Mutating a minibinder against a Rhodobacterales MarR family protein

A tyrosine stands out on a strand near the N-terminus of our target, a MarR family protein from Rhodobacterales. Its ring offers a broad surface for packing, and its hydroxyl can form hydrogen bonds. Our 91-residue minibinder starts with its first strand paired along that target strand and its second helix beside the tyrosine.

Target sequence: MKRTEGQYVPLPYAQLKSPAWRSLSGAAVKLWLELHGRYNGGNNGRLTLSYAEAAEALGMGKASVQRAYKELMEHGFLALEKEGDWYSRRAHEWRLTTKPMDRARSREAATMDWRDWRSKSQEFRSEPLMDDGPVD

Starting binder: GEEEDGGEEEGGPTLYIFWDPNGNLFGQVVPAPMLFPSEDETREQAERRFRRWLRRKKRELSPEYFRIFRRIMRRVFRRRLRRMERRKAAQ

Backbone model:
Amino acid sequence: MKRTEGQYVPLPYAQLKSPAWRSLSGAAVKLWLELHGRYNGGNNGRLTLSYAEAAEALGMGKASVQRAYKELMEHGFLALEKEGDWYSRRAHEWRLTTKPMDRARSREAATMDWRDWRSKSQEFRSEPLMDDGPVD
Amino acid sequence: GEEEDGGEEEGGPTLYIFWDPNGNLFGQVVPAPMLFPSEDETREQAERRFRRWLRRKKRELSPEYFRIFRRIMRRVFRRRLRRMERRKAAQ
């Protein structure tokens, strides 16, 4: 129920200058900002925004939204807390890693997973290692 | 909750992005000393420095943007001040 007016998002320079943030697409940044617009201080871990809703709100195709969600998760800015259920029409519930989360017995500080983002290719990238120069 | 919204990291500035009443965005870069009271400061010293900073911002921002900025920054500052005081009391 948070109003959009007067809402804010802090972006520490440490985050803005991080490899995790700088490698995000514009679409991912738009999605992250939209999710922050829905954060009200108490609903972290219960944020919902379907792919269709995000596509409409952000002027993007659903495939682009899907890729943006995946990107945010991989770069440590978003975590899936409760998987949605297609048969019951229940949406995914998301946690912003940059915000605290209430749990049943505790309030957890923001996990800031983007600090630990791994740029190295993992086990399923078997392509040859290219030089360190940016190619795209 | 009583924890901060993830702006607890020290060192360096923070860009704050705000929504205005028309849904447009505006941003302000906030230096760390303005939001993180020093261990060397009394509460009164920190509050005075913060109010002086707000007076400068009032000159820089439109009245509408300043109202939004001030309301939010006062809330953030008060939260950080309470956190610092709790840490000192725990020592």

The structures here are computed rather than measured, so read every effect on binding as a prediction. Each variant mutates the incumbent, the best binder so far.

1. Could p.Thr14Gln with p.Ile17Ser cost the binder some of its grip? Result: Yes, the predicted grip loosens greatly, and the starting design stays. In the incumbent's first strand, Thr14 rests against target Pro10, Leu11 and Pro12, while Ile17 pairs its backbone with target Val9 and touches Leu11. The variant cannot be placed reliably, so its contacts are unknown. Glutamine may be too long, or serine too small and polar, for this nonpolar stretch.

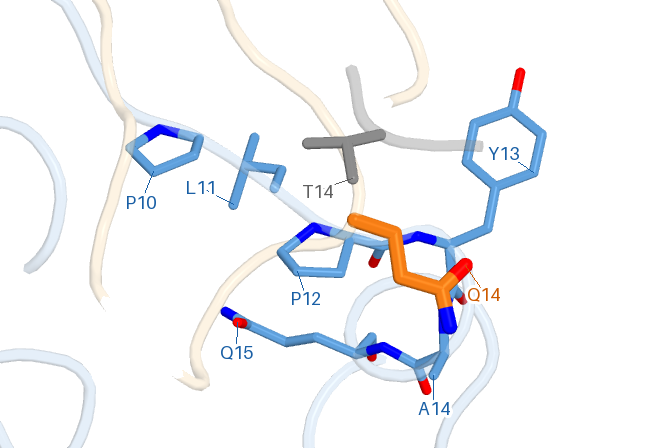
The p.Thr14Gln mutation laid onto the earlier design's pose, with the old side chain gray, the new one orange and target Pro10 through Gln15 blue. Only one of the repeated predictions is pictured each time, with dashes for its possible hydrogen bonds; the discussion ignores those that don't recur across predictions.

2. Would p.Phe18Met with p.Arg71Val be a step backward? Result: No, a predicted step forward, and both mutations enter the incumbent. Binder Phe18 lies against target Tyr8, whereas methionine only grazes Gln7 and Tyr8. Binder Val71 gives up arginine's faint touch on target Gly6. Elsewhere, binder Arg67 gains a salt bridge to target Glu5 and binder Arg75 a hydrogen bond to the target's Gly6 backbone, while binder Trp19 leaves target Thr4. The benefit may therefore be indirect.

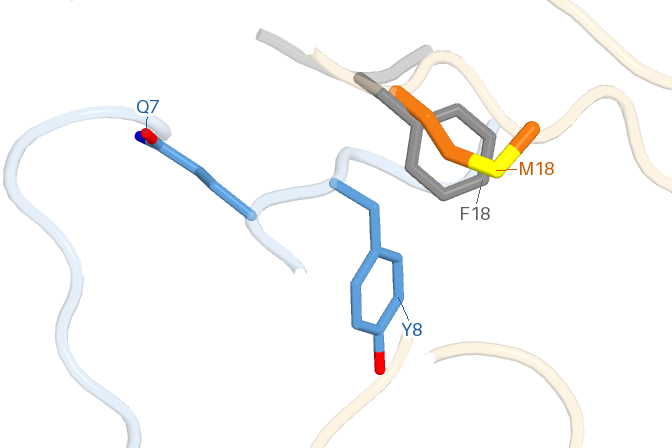
The p.Phe18Met mutation beside target Gln7 and Tyr8.

3. How does a variant with p.Glu4Ala, p.Glu9Met and p.Val29Ser bind compared with the incumbent? Result: It is predicted to bind about as well, and is not kept. Binder loop position 4 loses target Tyr39, Lys99 and Pro100, and position 9 loses target Pro12 and a salt bridge to Arg115. On the second strand, Ser29 keeps valine's contact with target Tyr13 and adds a hydrogen bond. Binder Ile17 also leaves target Leu11, and binder Trp19 loses its backbone bond to target Gln7. These contacts seem dispensable or compensated.

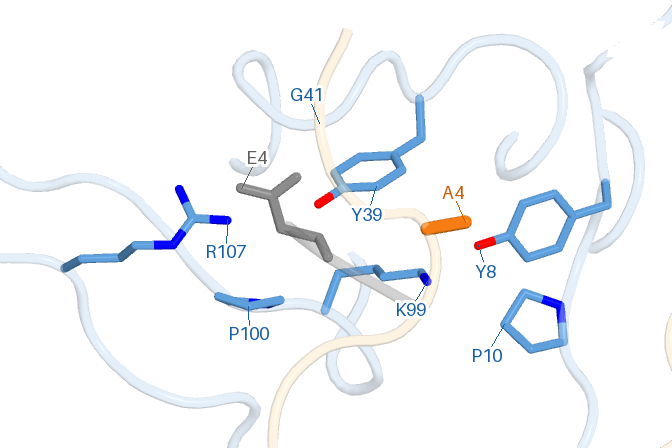
The p.Glu4Ala mutation with target residues including Tyr39, Lys99 and Pro100.

4. Can you tell me whether p.Glu9Ala, p.Pro13Asp and p.Leu15Tyr together improve affinity? Result: No, predicted affinity drops, and the incumbent stands. In the binder's loop, Ala9 loses target Pro12 and the Arg115 salt bridge, while Asp13 preserves proline's contacts with target Tyr13. On the strand, Tyr15 keeps the backbone bond to target Leu11 but loses leucine's packing against Leu11 and Leu16. The ring may fit poorly there, though its effect is not isolated.

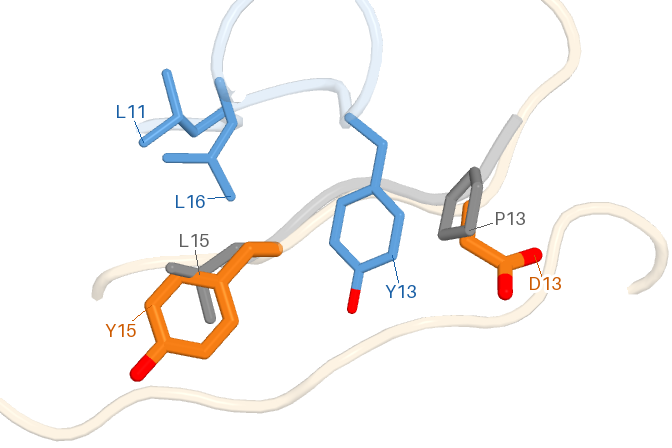
The p.Leu15Tyr and p.Pro13Asp mutations with target Leu11, Tyr13 and Leu16.

5. What is your estimate: does p.Thr14Phe with p.Leu15Met improve, impair or maintain binding? Result: It likely impairs binding, by a large predicted margin, and is discarded. Binder Phe14 touches only target Pro12, where threonine also reaches Pro10 and Leu11. Binder Met15 retains the backbone bond but loses side-chain contact with target Leu11 and Leu16. Both newcomers are hydrophobic, which suggests that shape matters along this strand.

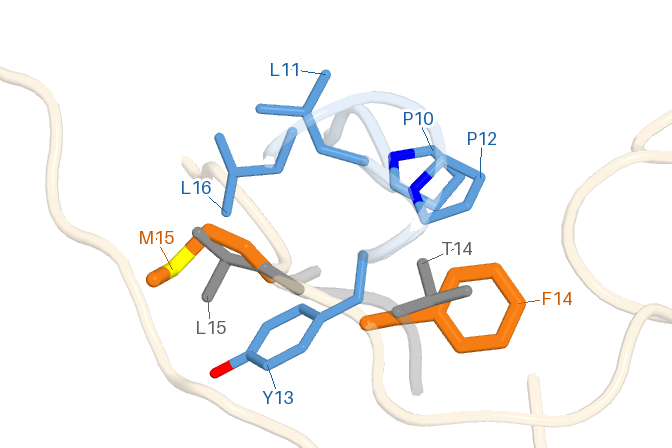
The p.Leu15Met and p.Thr14Phe mutations with target Pro10 through Tyr13 and Leu16.

6. Could p.Gly1Ser with p.Gly6Arg loosen the binder's hold? Result: No, the modelled hold stays much as before, and so the incumbent remains. Binder Gly1 only brushes target Asn40 and Gly41, and serine makes no lasting contact. Binder Gly6 skims target Pro10, Thr98, Lys99 and Met112, and arginine skims Met112 alone. These loop positions apparently contribute little.

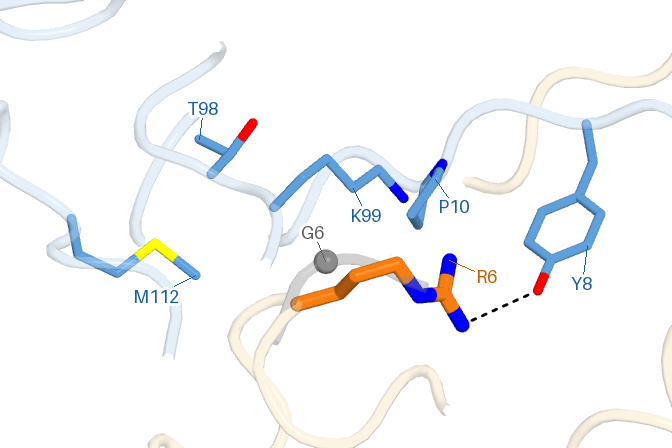
The p.Gly6Arg mutation with target Tyr8, Pro10, Thr98, Lys99 and Met112.

7. Would p.Glu9Asp, p.Tyr16Trp and p.Ile17Met set this binder back? Result: Yes, predicted binding worsens, and none is kept. Binder Asp9 loses target Pro12 and Arg115. On the strand, Trp16 covers target Tyr8 and Pro10 as tyrosine does, while Met17 keeps the backbone bond to target Val9 but leaves Leu11. In the binder's helix, Arg75 and Val76 lose target Gly6 and Tyr8, respectively. Perhaps the larger or longer strand side chains disturb the neighboring helix.

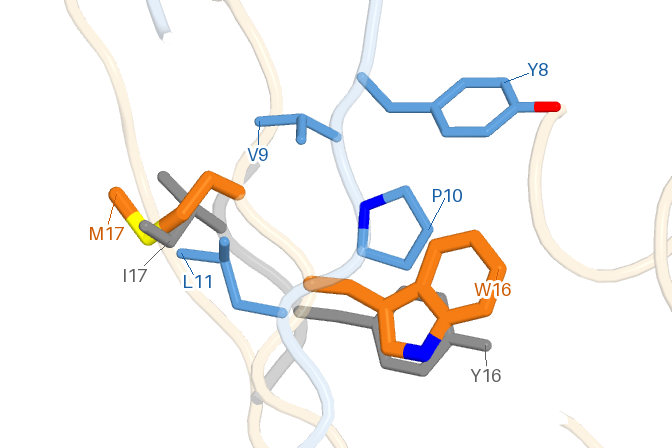
The p.Ile17Met and p.Tyr16Trp mutations with target Tyr8 through Leu11.

8. How would you describe binding with p.Ile17Leu, p.Pro33Glu and p.Val76Ile, next to the incumbent? Result: It is predicted to be tighter, and all three are carried forward. Binder Leu17 meets target Val9 and Leu11 as isoleucine does, and helix residue Ile76 meets target Tyr8 as valine does. Binder loop position 33 has no stable target contact either way, and Trp19 loses its backbone bond to target Gln7. A finer hydrophobic fit is plausible, but the contacts do not explain the gain.

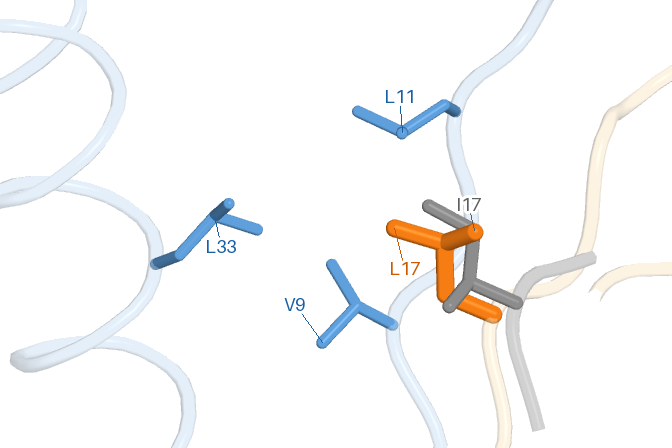
The p.Ile17Leu mutation with target Val9, Leu11 and Leu33.

9. Would you kindly tell me whether p.Tyr16Trp with p.Ile68His improves affinity? Result: No, computed affinity drops sharply, and the incumbent holds. Binder Trp16 keeps target Tyr8 and Pro10, while helix residue His68 loses isoleucine's slight touch on target Glu5. Binder Trp19 regains its backbone bond to target Gln7, but binder Ile72 and Arg75 leave target Gly6, and binder Glu4 loses a salt bridge to target Arg107. Both Trp16 variants shed helix contacts, which casts suspicion on the larger ring without isolating it.

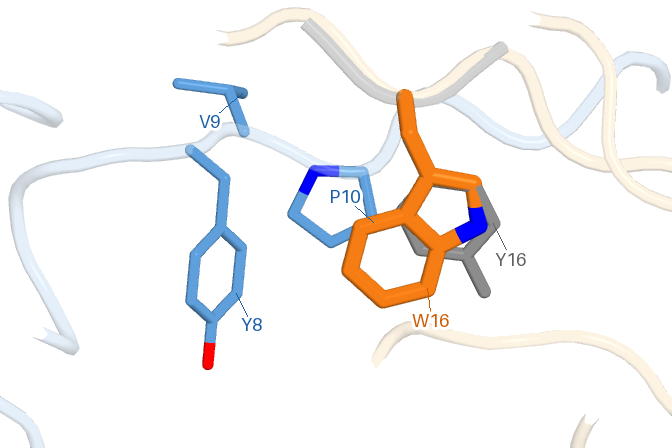
The p.Tyr16Trp mutation with target Tyr8, Val9 and Pro10.

10. Do you expect p.Glu8Trp with p.Arg75Tyr to improve, impair or maintain binding? Result: The prediction is improvement, and this becomes the incumbent. Binder Trp8 leans on target Arg115, where glutamate has no lasting partner. In the helix, Tyr75 trades arginine's bond to target Gly6 for packing against Thr4, Glu5 and Tyr8, plus a hydrogen bond to Glu5. The binder shifts: its Ile72 moves from target Gly6 to Gln7, its Arg79 forms a salt bridge with target Glu5, and its Glu4 releases target Arg107. Tyrosine's ring and hydroxyl plausibly suit this partly polar patch.

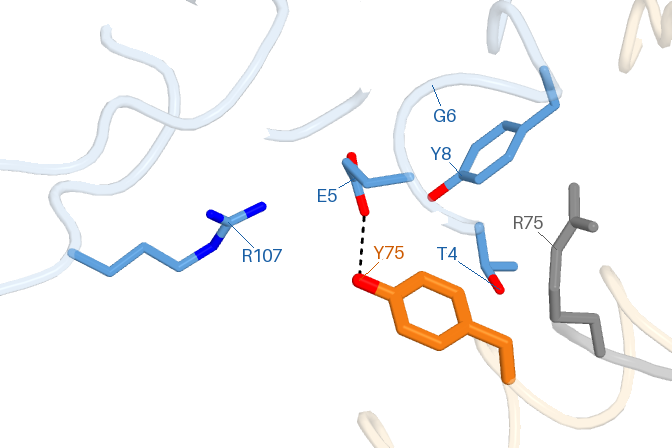
The p.Arg75Tyr mutation with target Thr4, Glu5, Gly6, Tyr8 and Arg107.

11. Could p.Glu9Arg, p.Thr14Gln and p.Ile72Ala cost the binder some grip? Result: Yes, the predicted grip is far looser, and the variant is dropped. In the incumbent, Glu9 touches target Pro12, Thr14 spans target Pro10 to Pro12, and Ile72 lies against target Gln7 and Tyr8. No trustworthy arrangement emerges for the variant. Glutamine at binder position 14 is again suspect, though shortening Ile72 or reversing the loop charge could also contribute.

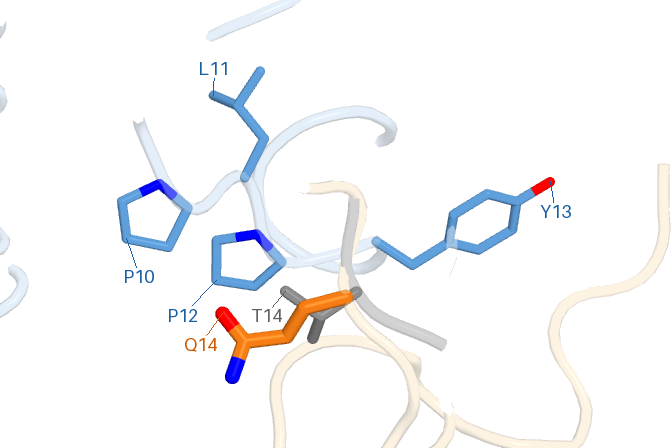
The p.Thr14Gln mutation with target Pro10 through Tyr13.

12. Would p.Leu17Ile with p.Tyr75Arg be a step backward for binding? Result: Yes, predicted binding worsens greatly, so neither reversion is kept. Binder Ile17 makes the same contacts as leucine. Binder Arg75 returns to the target's Gly6 backbone, abandoning Thr4, Glu5 and Tyr8. The pose shifts, binder Ile72 swaps target Gln7 for Gly6, and the binder's Arg79 salt bridge breaks, although its Leu15 gains target Leu16. The contacts point mainly to the missing tyrosine, but position 17 may share the blame.

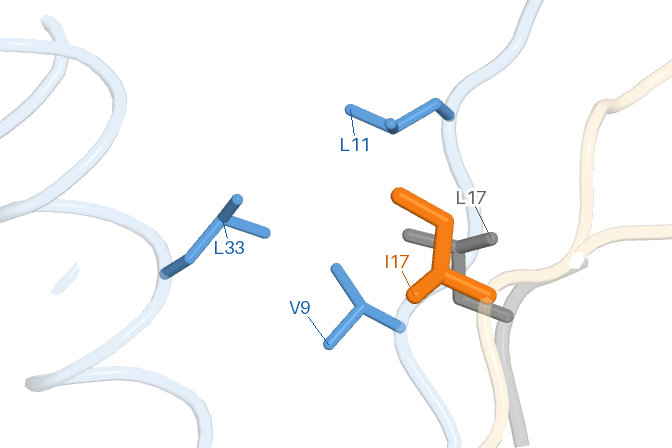
The p.Leu17Ile mutation with target Val9, Leu11 and Leu33.

13. How does the variant with p.Leu15Lys and p.Tyr75Ala compare with the incumbent? Result: It is predicted to bind more weakly, and is set aside. Binder Lys15 keeps the backbone bond to target Leu11 without leucine's packing. Binder Ala75 retains target Thr4 but loses Glu5 and Tyr8. A new hydrogen bond from binder Arg79 to target Tyr8 apparently cannot offset removing a ring and placing a charge beside a nonpolar surface.

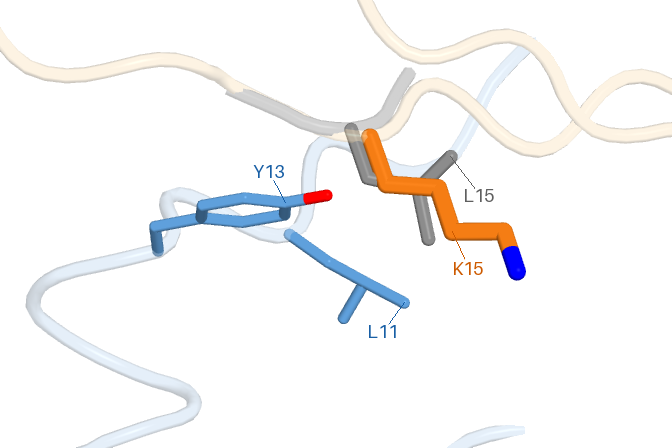
The p.Leu15Lys mutation with target Leu11 and Tyr13.

14. Can anyone tell me whether p.Trp8Tyr with p.Leu15Ile improves affinity? Result: No, predicted affinity is about steady, and the incumbent stays. Binder Tyr8 loses tryptophan's contact with target Arg115. Binder Ile15 keeps the backbone bond but moves its packing from target Leu11 to Tyr13. Neither lost contact seems essential, and a branched aliphatic residue at position 15 may be able to use either neighbor.

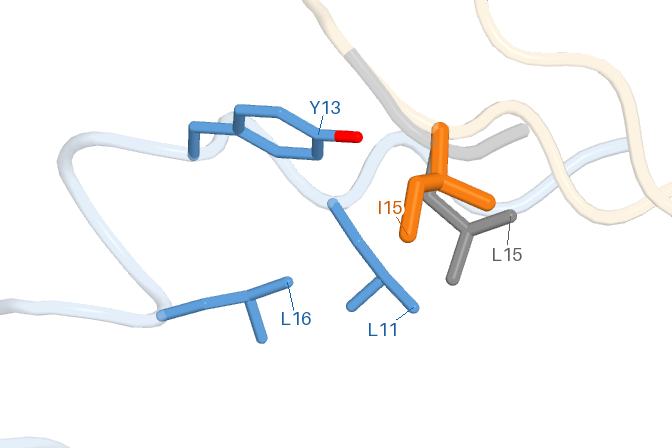
The p.Leu15Ile mutation with target Leu11, Tyr13 and Leu16.

15. By your estimate, do p.Glu9Asn, p.Tyr16Leu and p.Ile76Glu improve, impair or maintain binding? Result: They are expected to impair it, and are not adopted. Binder Asn9 still touches target Pro12, and binder Leu16 still meets target Tyr8 and Pro10. Binder Glu76 replaces packing against target Tyr8 with a hydrogen bond. As the binder shifts, its Gly7, Trp8 and Leu15 gain target Thr98, Pro10 and Leu16, respectively, while its Trp19, Ile72 and Tyr75 lose target Gly37, Gln7 and Thr4. Thinner nonpolar cover around target Tyr8 may be responsible.

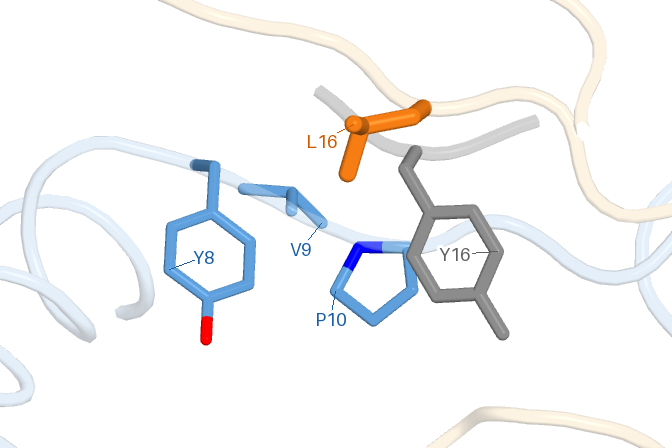
The p.Tyr16Leu mutation with target Tyr8, Val9 and Pro10.

16. Could p.Glu9Asp with p.Leu17Arg weaken the binder's grip? Result: Yes, the predicted grip weakens greatly, and the incumbent is retained. Binder Glu9 touches target Pro12, and binder Leu17 pairs with target Val9 and rests against Leu11. The variant settles into no dependable pose for comparison. A reasonable inference is that arginine's long, charged side chain is costly to bury in this hydrophobic spot.

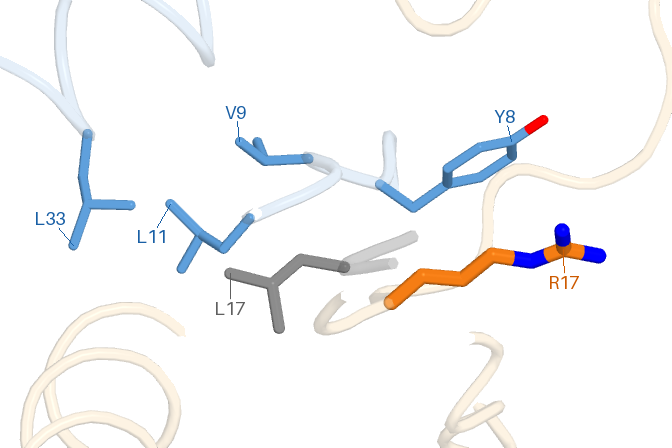
The p.Leu17Arg mutation with target Tyr8, Val9, Leu11 and Leu33.

The best design overall is variant 10, predicted to bind far better than the start, with a confidently modelled interface. It carries p.Glu8Trp, p.Ile17Leu, p.Phe18Met, p.Pro33Glu, p.Arg71Val, p.Arg75Tyr and p.Val76Ile.

Final binder: GEEEDGGWEEGGPTLYLMWDPNGNLFGQVVPAEMLFPSEDETREQAERRFRRWLRRKKRELSPEYFRIFRVIMRYIFRRRLRRMERRKAAQ

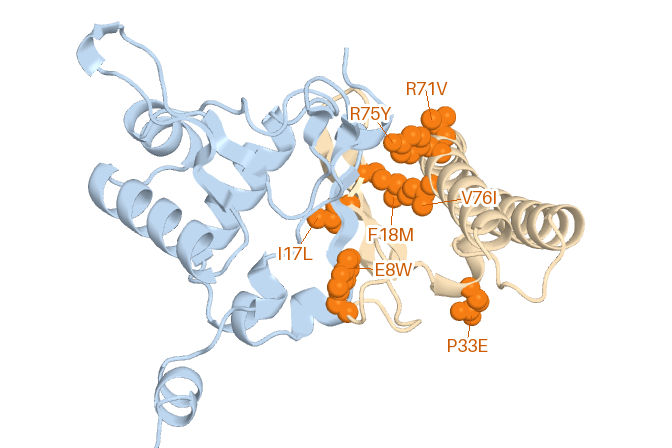
The whole final complex, with the target pale blue, the binder pale orange and side chains that differ from the start as orange spheres.

So what does this target want? The predictions favor a binder strand whose backbone pairs with target Val9 and Leu11. Along it they favor compact threonine at 14, leucine or isoleucine at 15, tyrosine at 16 and a branched hydrophobic residue such as leucine at 17. Binder Trp19, never mutated, lies against target Gln7 to Val9, His36 and Gly37. On the binder's helix, they favor Ile72, Tyr75 and Ile76 around target Tyr8, with binder Tyr75 and Arg79 engaging target Glu5.

The predictions tolerate several changes in the binder's N-terminal loop. They disfavor variants with glutamine or phenylalanine at 14; tyrosine, methionine or lysine at 15; tryptophan or leucine at 16; and serine, methionine or arginine at 17. The same goes for small or charged replacements among the helix residues that surround target Tyr8. Because every variant combines mutations, each single-position preference remains an inference.